# Antibody Fv variants against TBC1D23

The target is TBC1 domain family member 23 (TBC1D23) from Gallus gallus.

Target sequence: QLPADLRAKVWKIALNVVGKGDSLASWDGCLDLPEQSIIHKDCQELIDRLSVPEDEKSVLLLDIESVITFYCKSRNVKYSSCLGWIHLLRPLVHLRLPRSDLYNCFYAIMNKYIPRDCFLKGRPFHLFRLLLQYHEPELCSFLDTKKMTPDSYALNWLGSLFSYYCSTEVTQAIWDGYLQQA

Starting Fv, with heavy and light chains each numbered sequentially: VH: EVQLVQSGAEVKKPGESLKISCKGSGYSFTSYWIGWVRQMPGKGLEWMGMIHPNDEDETYSPSFQGQVTISADKSITTAYLQWSSLKASDTAMYYCARLDYSEYGWFDPWGQGTLVTVSS VL: DIVMTQTPLSSPVTLGQPASISCRSSQSLVHREGNTYLSWLQQRPGQPPRLLIYKISNRFSGVPDRFSGSGAGTDFTLKISRVEAEDVGVYYCMQATHVPLTFGGGTKVEIK

All structures and binding changes described here are computed predictions, not laboratory measurements.

Candidate 1. The mutation is heavy Asn54Asp, in CDR-H2. The asparagine hydrogen-bonds to target Lys112 and the backbone of target Leu15, and rests against target Asn16. The Fv bearing it is predicted to engage the target about as tightly as the starting design, which remains the incumbent. The aspartate forms a salt bridge with Lys112, and heavy Asp55 reaches target Asn111, but the Leu15 bond goes, as does one from heavy Thr30 to Asn16. The gains and losses probably cancel.

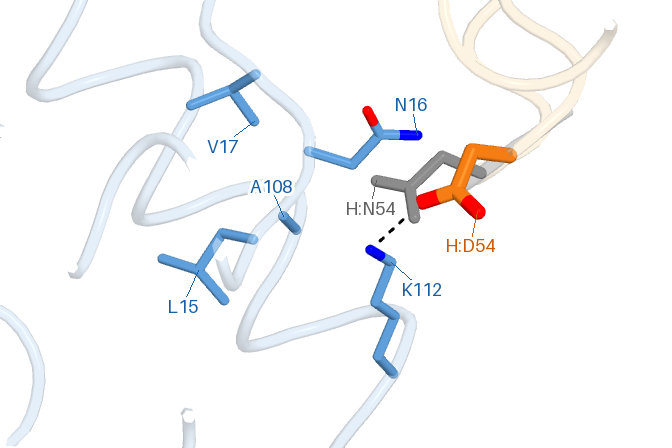
Heavy Asn54Asp beside target Leu15, Asn16 and Lys112, with the old side chain gray, the new one orange and target residues blue. These views use one predicted model apiece and draw its polar contacts as dashes; only those that persist from model to model count as bonds in the text.

Candidate 2. Heavy Asp55Trp is paired with heavy Ser102Glu. Asp55, in CDR-H2, forms a salt bridge with target Lys20 and lies against target Tyr107, while Ser102, in CDR-H3, hydrogen-bonds to the backbone of target Gly19. Predicted binding after these mutations is far worse than that of the incumbent. The Fv has no reliable modelled placement, so contacts cannot explain the result. Losing the salt bridge or putting a charge beside the target backbone could each be costly.

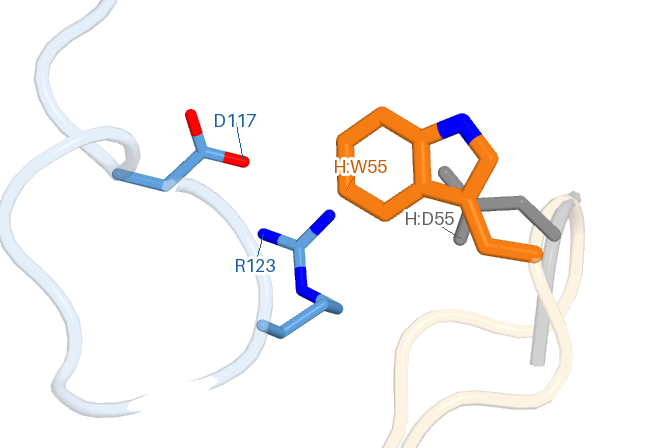
Heavy Asp55Trp with target Asp117 and Arg123, the old binder overlaid on the new pose.

Candidate 3. Heavy Asn54Asp returns, now with heavy Ser102Gly. The asparagine contacts target Leu15, Asn16 and Lys112, and the serine contacts target Gly19. For this pair, the prediction is that binding improves, and the candidate becomes the incumbent. Asp54 again pairs with Lys112, and Gly102 makes a backbone-to-backbone hydrogen bond with Gly19. Since Asn54Asp alone is neutral, the gain points to Ser102Gly, at least alongside Asp54. Direct pairing of the main chains may seat CDR-H3 better on the target loop.

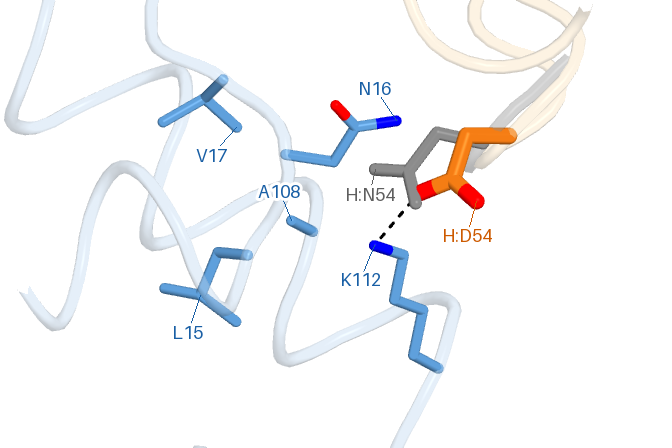
Heavy Asn54Asp with target Leu15, Asn16, Ala108 and Lys112.

Candidate 4. Heavy Asp54Tyr replaces the aspartate that touches target Asn16 and pairs with target Lys112. The Fv bearing the tyrosine is predicted to engage the target far less tightly than the incumbent does. No dependable arrangement of the complex emerges. Lost charge alone is an unlikely cause, because neutral asparagine serves here too, so the ring may simply be too large for the site.

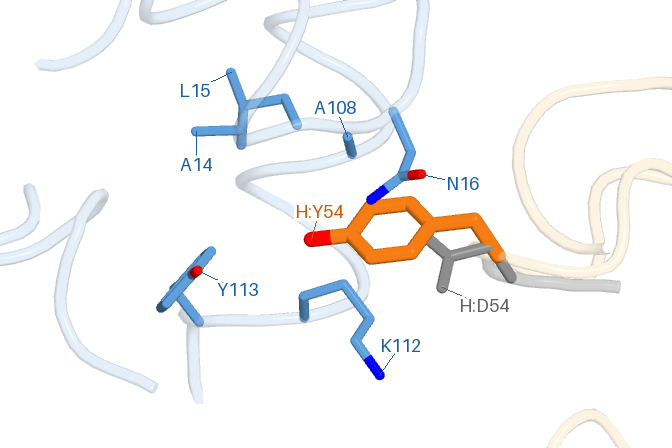
Heavy Asp54Tyr with target Leu15, Asn16, Lys112 and Tyr113.

Candidate 5. Heavy Gly102Leu comes with light Val99Met. The glycine bonds to the backbone of target Gly19, and the valine, in CDR-L3, sits against target Ala25 and Ser26 on a helix. Computed binding after the two mutations is far worse than the incumbent's. The docking is too uncertain to read contacts from. A branched leucine might fit poorly against the loop, or methionine against the helix, but their effects cannot be separated.

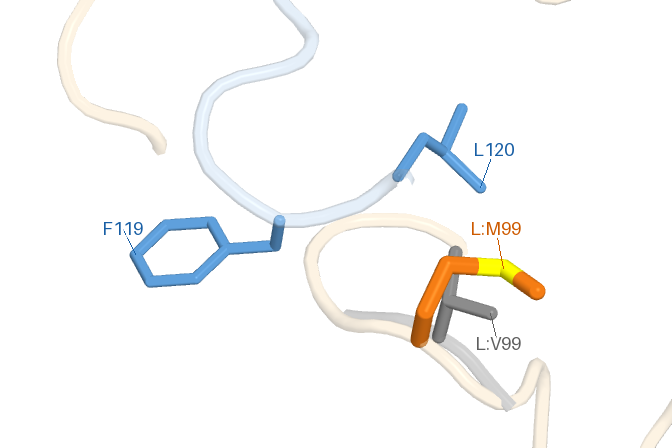
Light Val99Met with target Phe119 and Leu120, the old binder overlaid on the new pose.

Candidate 6. Heavy Trp33Glu is combined with light Val99Met. The CDR-H1 tryptophan lies against target Lys20 and hydrogen-bonds to its backbone, while the valine contacts target Ala25 and Ser26. The predicted consequence is that binding worsens greatly, and the Fv again lacks a trustworthy placement. Glutamate offers neither the indole's broad face nor its hydrogen-bond donor, which is a plausible cause. However, the methionine is shared with candidate 5 and could contribute to both results.

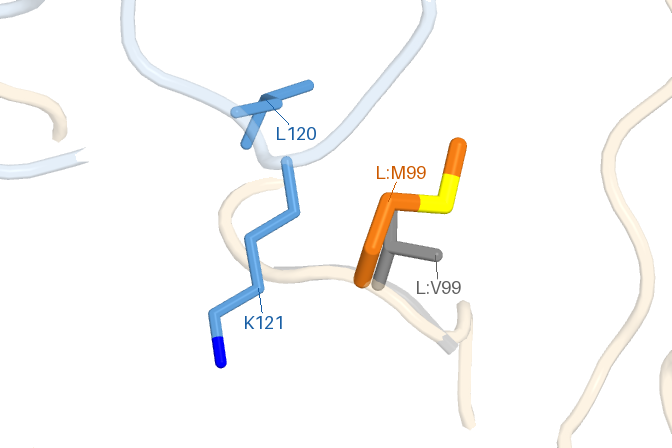
Light Val99Met with target Leu120 and Lys121, the old binder superposed on the new pose.

Candidate 7. Heavy Asp54Lys reverses the charge of the residue that contacts target Asn16 and forms a salt bridge with target Lys112. The Fv bearing it is expected to engage the target far less tightly than the incumbent does. Its modelled position is unreliable, so the reason is inferred from chemistry: a long, positive side chain would repel Lys112 and could crowd a site that accepts the shorter asparagine and aspartate.

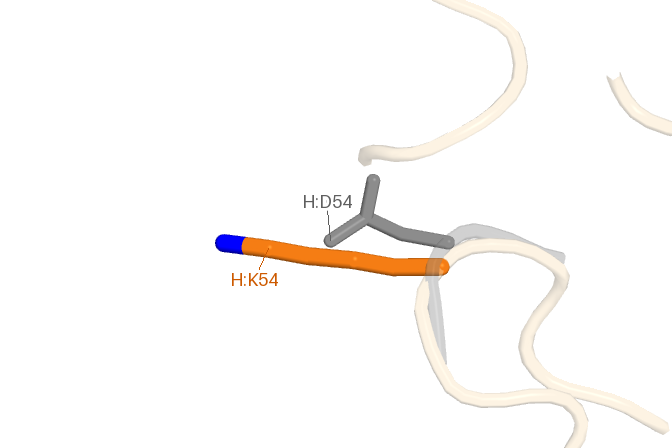
Heavy Asp54Lys, the old binder overlaid on the new pose, with no target residue near enough to draw.

Candidate 8. The mutations are heavy Thr59Arg and light Val99Phe. The CDR-H2 threonine only grazes target Ser26, and the valine rests on target Ala25 and Ser26. Predicted binding is better than that of the incumbent, and both mutations are carried forward. Arg59 reaches target Ser23 and hydrogen-bonds to its backbone, while Phe99 keeps the valine's partners. Arginine's reach and the ring's broader cover of small helical residues may both help, though neither mutation is tested alone.

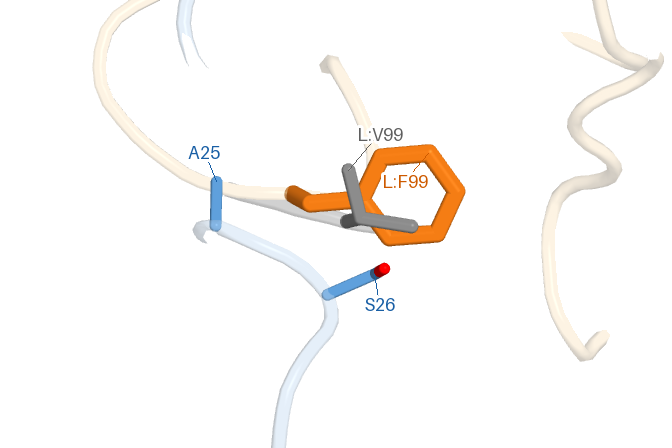
Light Val99Phe with target Ala25 and Ser26.

Candidate 9. Light Arg32Gln changes a CDR-L1 arginine that lies against target Arg99, close to its like charge. With this mutation, modelled binding holds, and the incumbent stays. The glutamine makes no persistent target contact, and hydrogen bonds are lost from heavy Ser31 and Asp54 to target Asn16 and from light Glu33 to target Ser100. Any relief from repulsion may be offset by those losses.

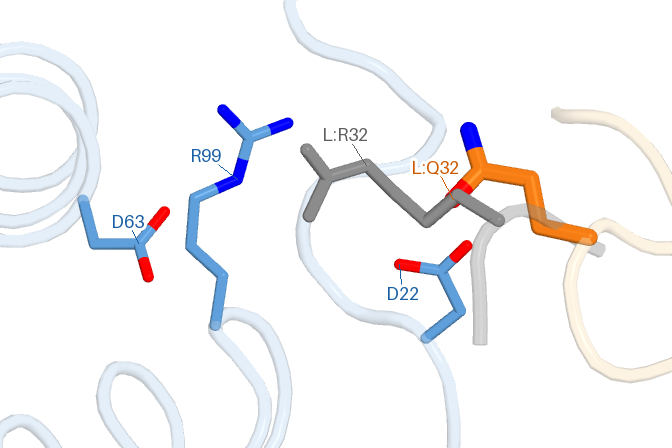
Light Arg32Gln with target Asp22, Asp63 and Arg99.

Candidate 10. Heavy Asp57Trp replaces a CDR-H2 aspartate that forms a salt bridge with target Lys20. The Fv bearing it is predicted to engage the target about as tightly as the incumbent, which is retained. The tryptophan settles against target Ser23, where heavy Arg59 loses its packing, and light Glu33 gains a hydrogen bond to the backbone of target Arg99. This salt bridge seems replaceable, perhaps because heavy Asp55 still pairs with the same lysine.

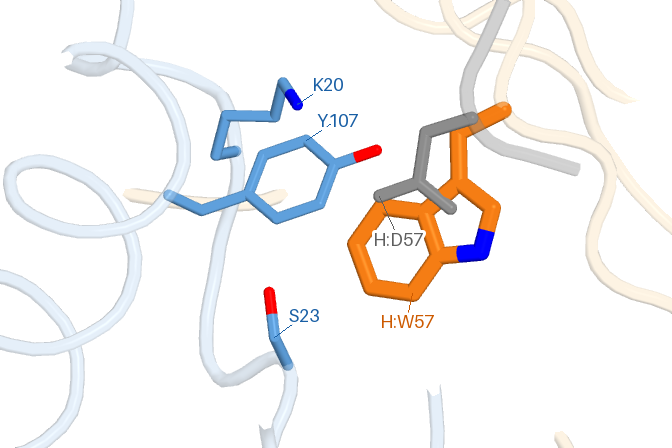
Heavy Asp57Trp with target Lys20, Ser23 and Tyr107.

Candidate 11. Heavy His52Trp enlarges a CDR-H2 ring that rests against target Lys20. Computed binding after the mutation is better than the incumbent's, and this candidate takes its place. Trp52 covers target Gly19 as well as Lys20 and hydrogen-bonds to the backbone of target Asn16. Heavy Asp54 and Asp55 gain packing against target Lys112, although some contacts go, including that of heavy Tyr101 with Lys20. The indole probably suits this loop by covering more of it while offering a donor to its main chain.

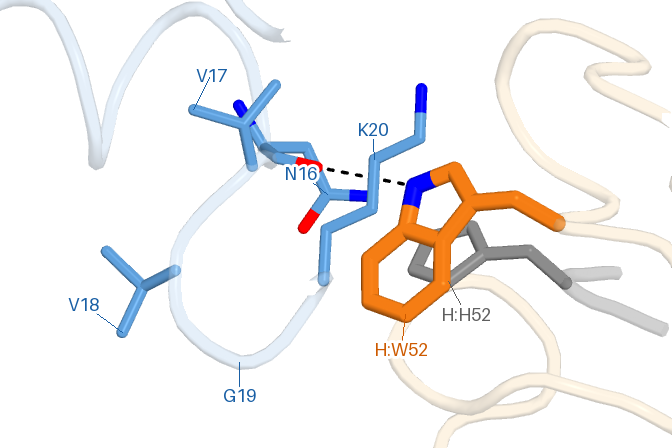
Heavy His52Trp with the target stretch from Asn16 to Lys20.

Candidate 12. Heavy Gly102Gln adds a side chain to the residue whose backbone pairs with target Gly19. Here the prediction is that binding holds, so the incumbent keeps its glycine. Glutamine preserves the main-chain bond and adds packing and a further hydrogen bond to Gly19, without a net benefit. The position evidently has room for some side chains, which suggests that backbone pairing matters more than small size.

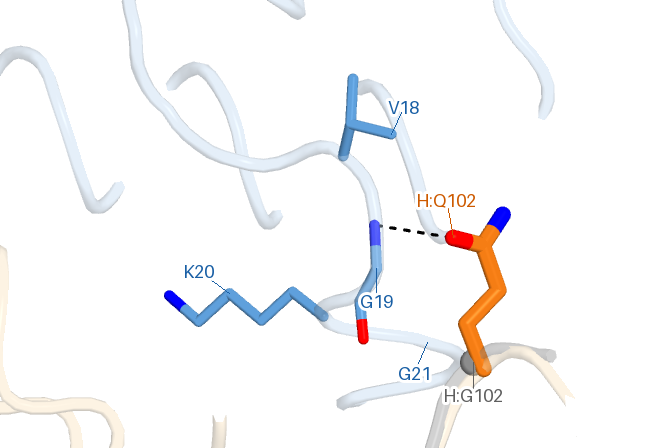
Heavy Gly102Gln with target Val18, Gly19, Lys20 and Gly21.

Candidate 13. Heavy Ser31His and heavy Trp33Asp both alter CDR-H1. The serine now only brushes target Asn16, whereas the tryptophan lies along target Lys20 and bonds to its backbone. The Fv bearing both is predicted to engage the target less tightly than the incumbent does, and neither is kept. His31 hydrogen-bonds to Asn16, but Asp33 scarcely reaches Lys20 despite its opposite charge. Loss of the indole is the likelier cause, consistent with candidate 6, though neither candidate isolates it.

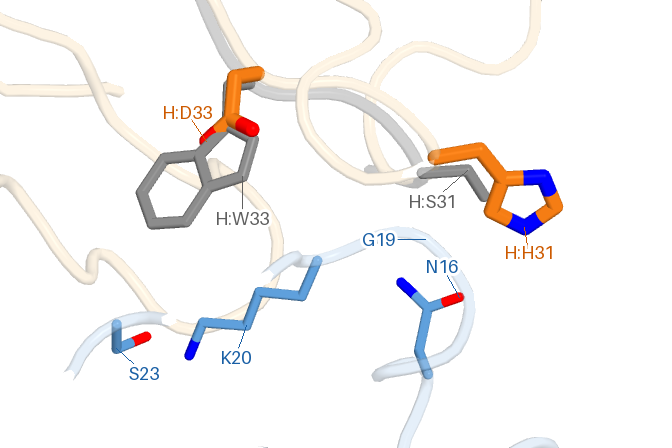
Heavy Trp33Asp and Ser31His with target Asn16, Gly19, Lys20 and Ser23.

Candidate 14. Heavy Asp55Tyr replaces an aspartate that forms a salt bridge with target Lys20 and touches target Tyr107, Ala108 and Lys112. Predicted binding after the mutation is worse than that of the incumbent. Tyrosine keeps these neighbours but exchanges the salt bridge for a hydrogen bond. Heavy Asp54 also loses its packing against target Asn16 and Lys112, and heavy Arg59 leaves target Phe70. The missing charge and the added bulk probably both count against it.

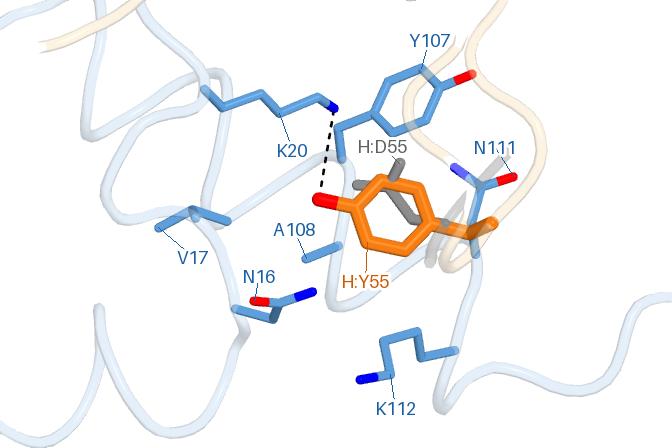
Heavy Asp55Tyr with target Lys20, Tyr107, Ala108 and Lys112.

The best design overall is candidate 11, carrying heavy His52Trp, Asn54Asp, Thr59Arg and Ser102Gly with light Val99Phe. It is predicted to bind far better than the starting Fv, and its interface is modelled with confidence.

Final sequence: VH: EVQLVQSGAEVKKPGESLKISCKGSGYSFTSYWIGWVRQMPGKGLEWMGMIWPDDEDERYSPSFQGQVTISADKSITTAYLQWSSLKASDTAMYYCARLDYGEYGWFDPWGQGTLVTVSS VL: DIVMTQTPLSSPVTLGQPASISCRSSQSLVHREGNTYLSWLQQRPGQPPRLLIYKISNRFSGVPDRFSGSGAGTDFTLKISRVEAEDVGVYYCMQATHFPLTFGGGTKVEIK

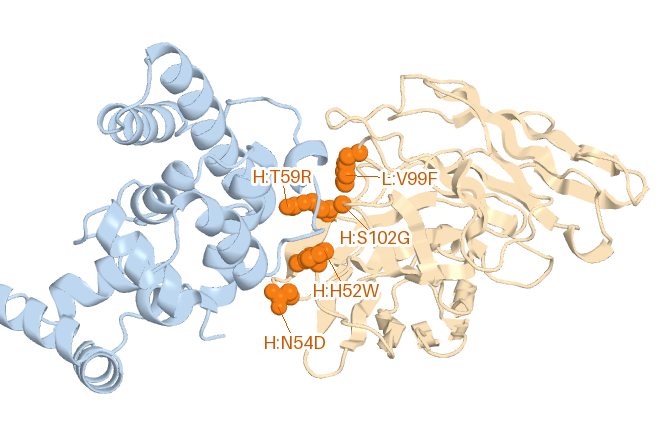
The whole final complex, with the target pale blue, the binder pale orange and side chains that differ from the start as orange spheres.

The predictions favor a binder that holds the target loop from Asn16 to Gly21 by its backbone and surrounds target Lys20 with rings and negative charge. That means tryptophan at heavy 52 and probably heavy 33, aspartate at heavy 55, and a residue at heavy 102 that pairs its main chain with target Gly19, as glycine and glutamine do. Heavy 54, beside target Lys112, is best kept short and polar, as aspartate or asparagine. Arginine at heavy 59 and phenylalanine at light 99 are favored as a pair, while heavy 57 and light 32 each tolerate the one substitution tried.

The predictions disfavor a bulky or positive residue at heavy 54 and an aromatic ring in place of heavy Asp55. Acids at heavy 33, glutamate or leucine at heavy 102 and methionine at light 99 also warrant caution, although the evidence against them comes only from paired mutations.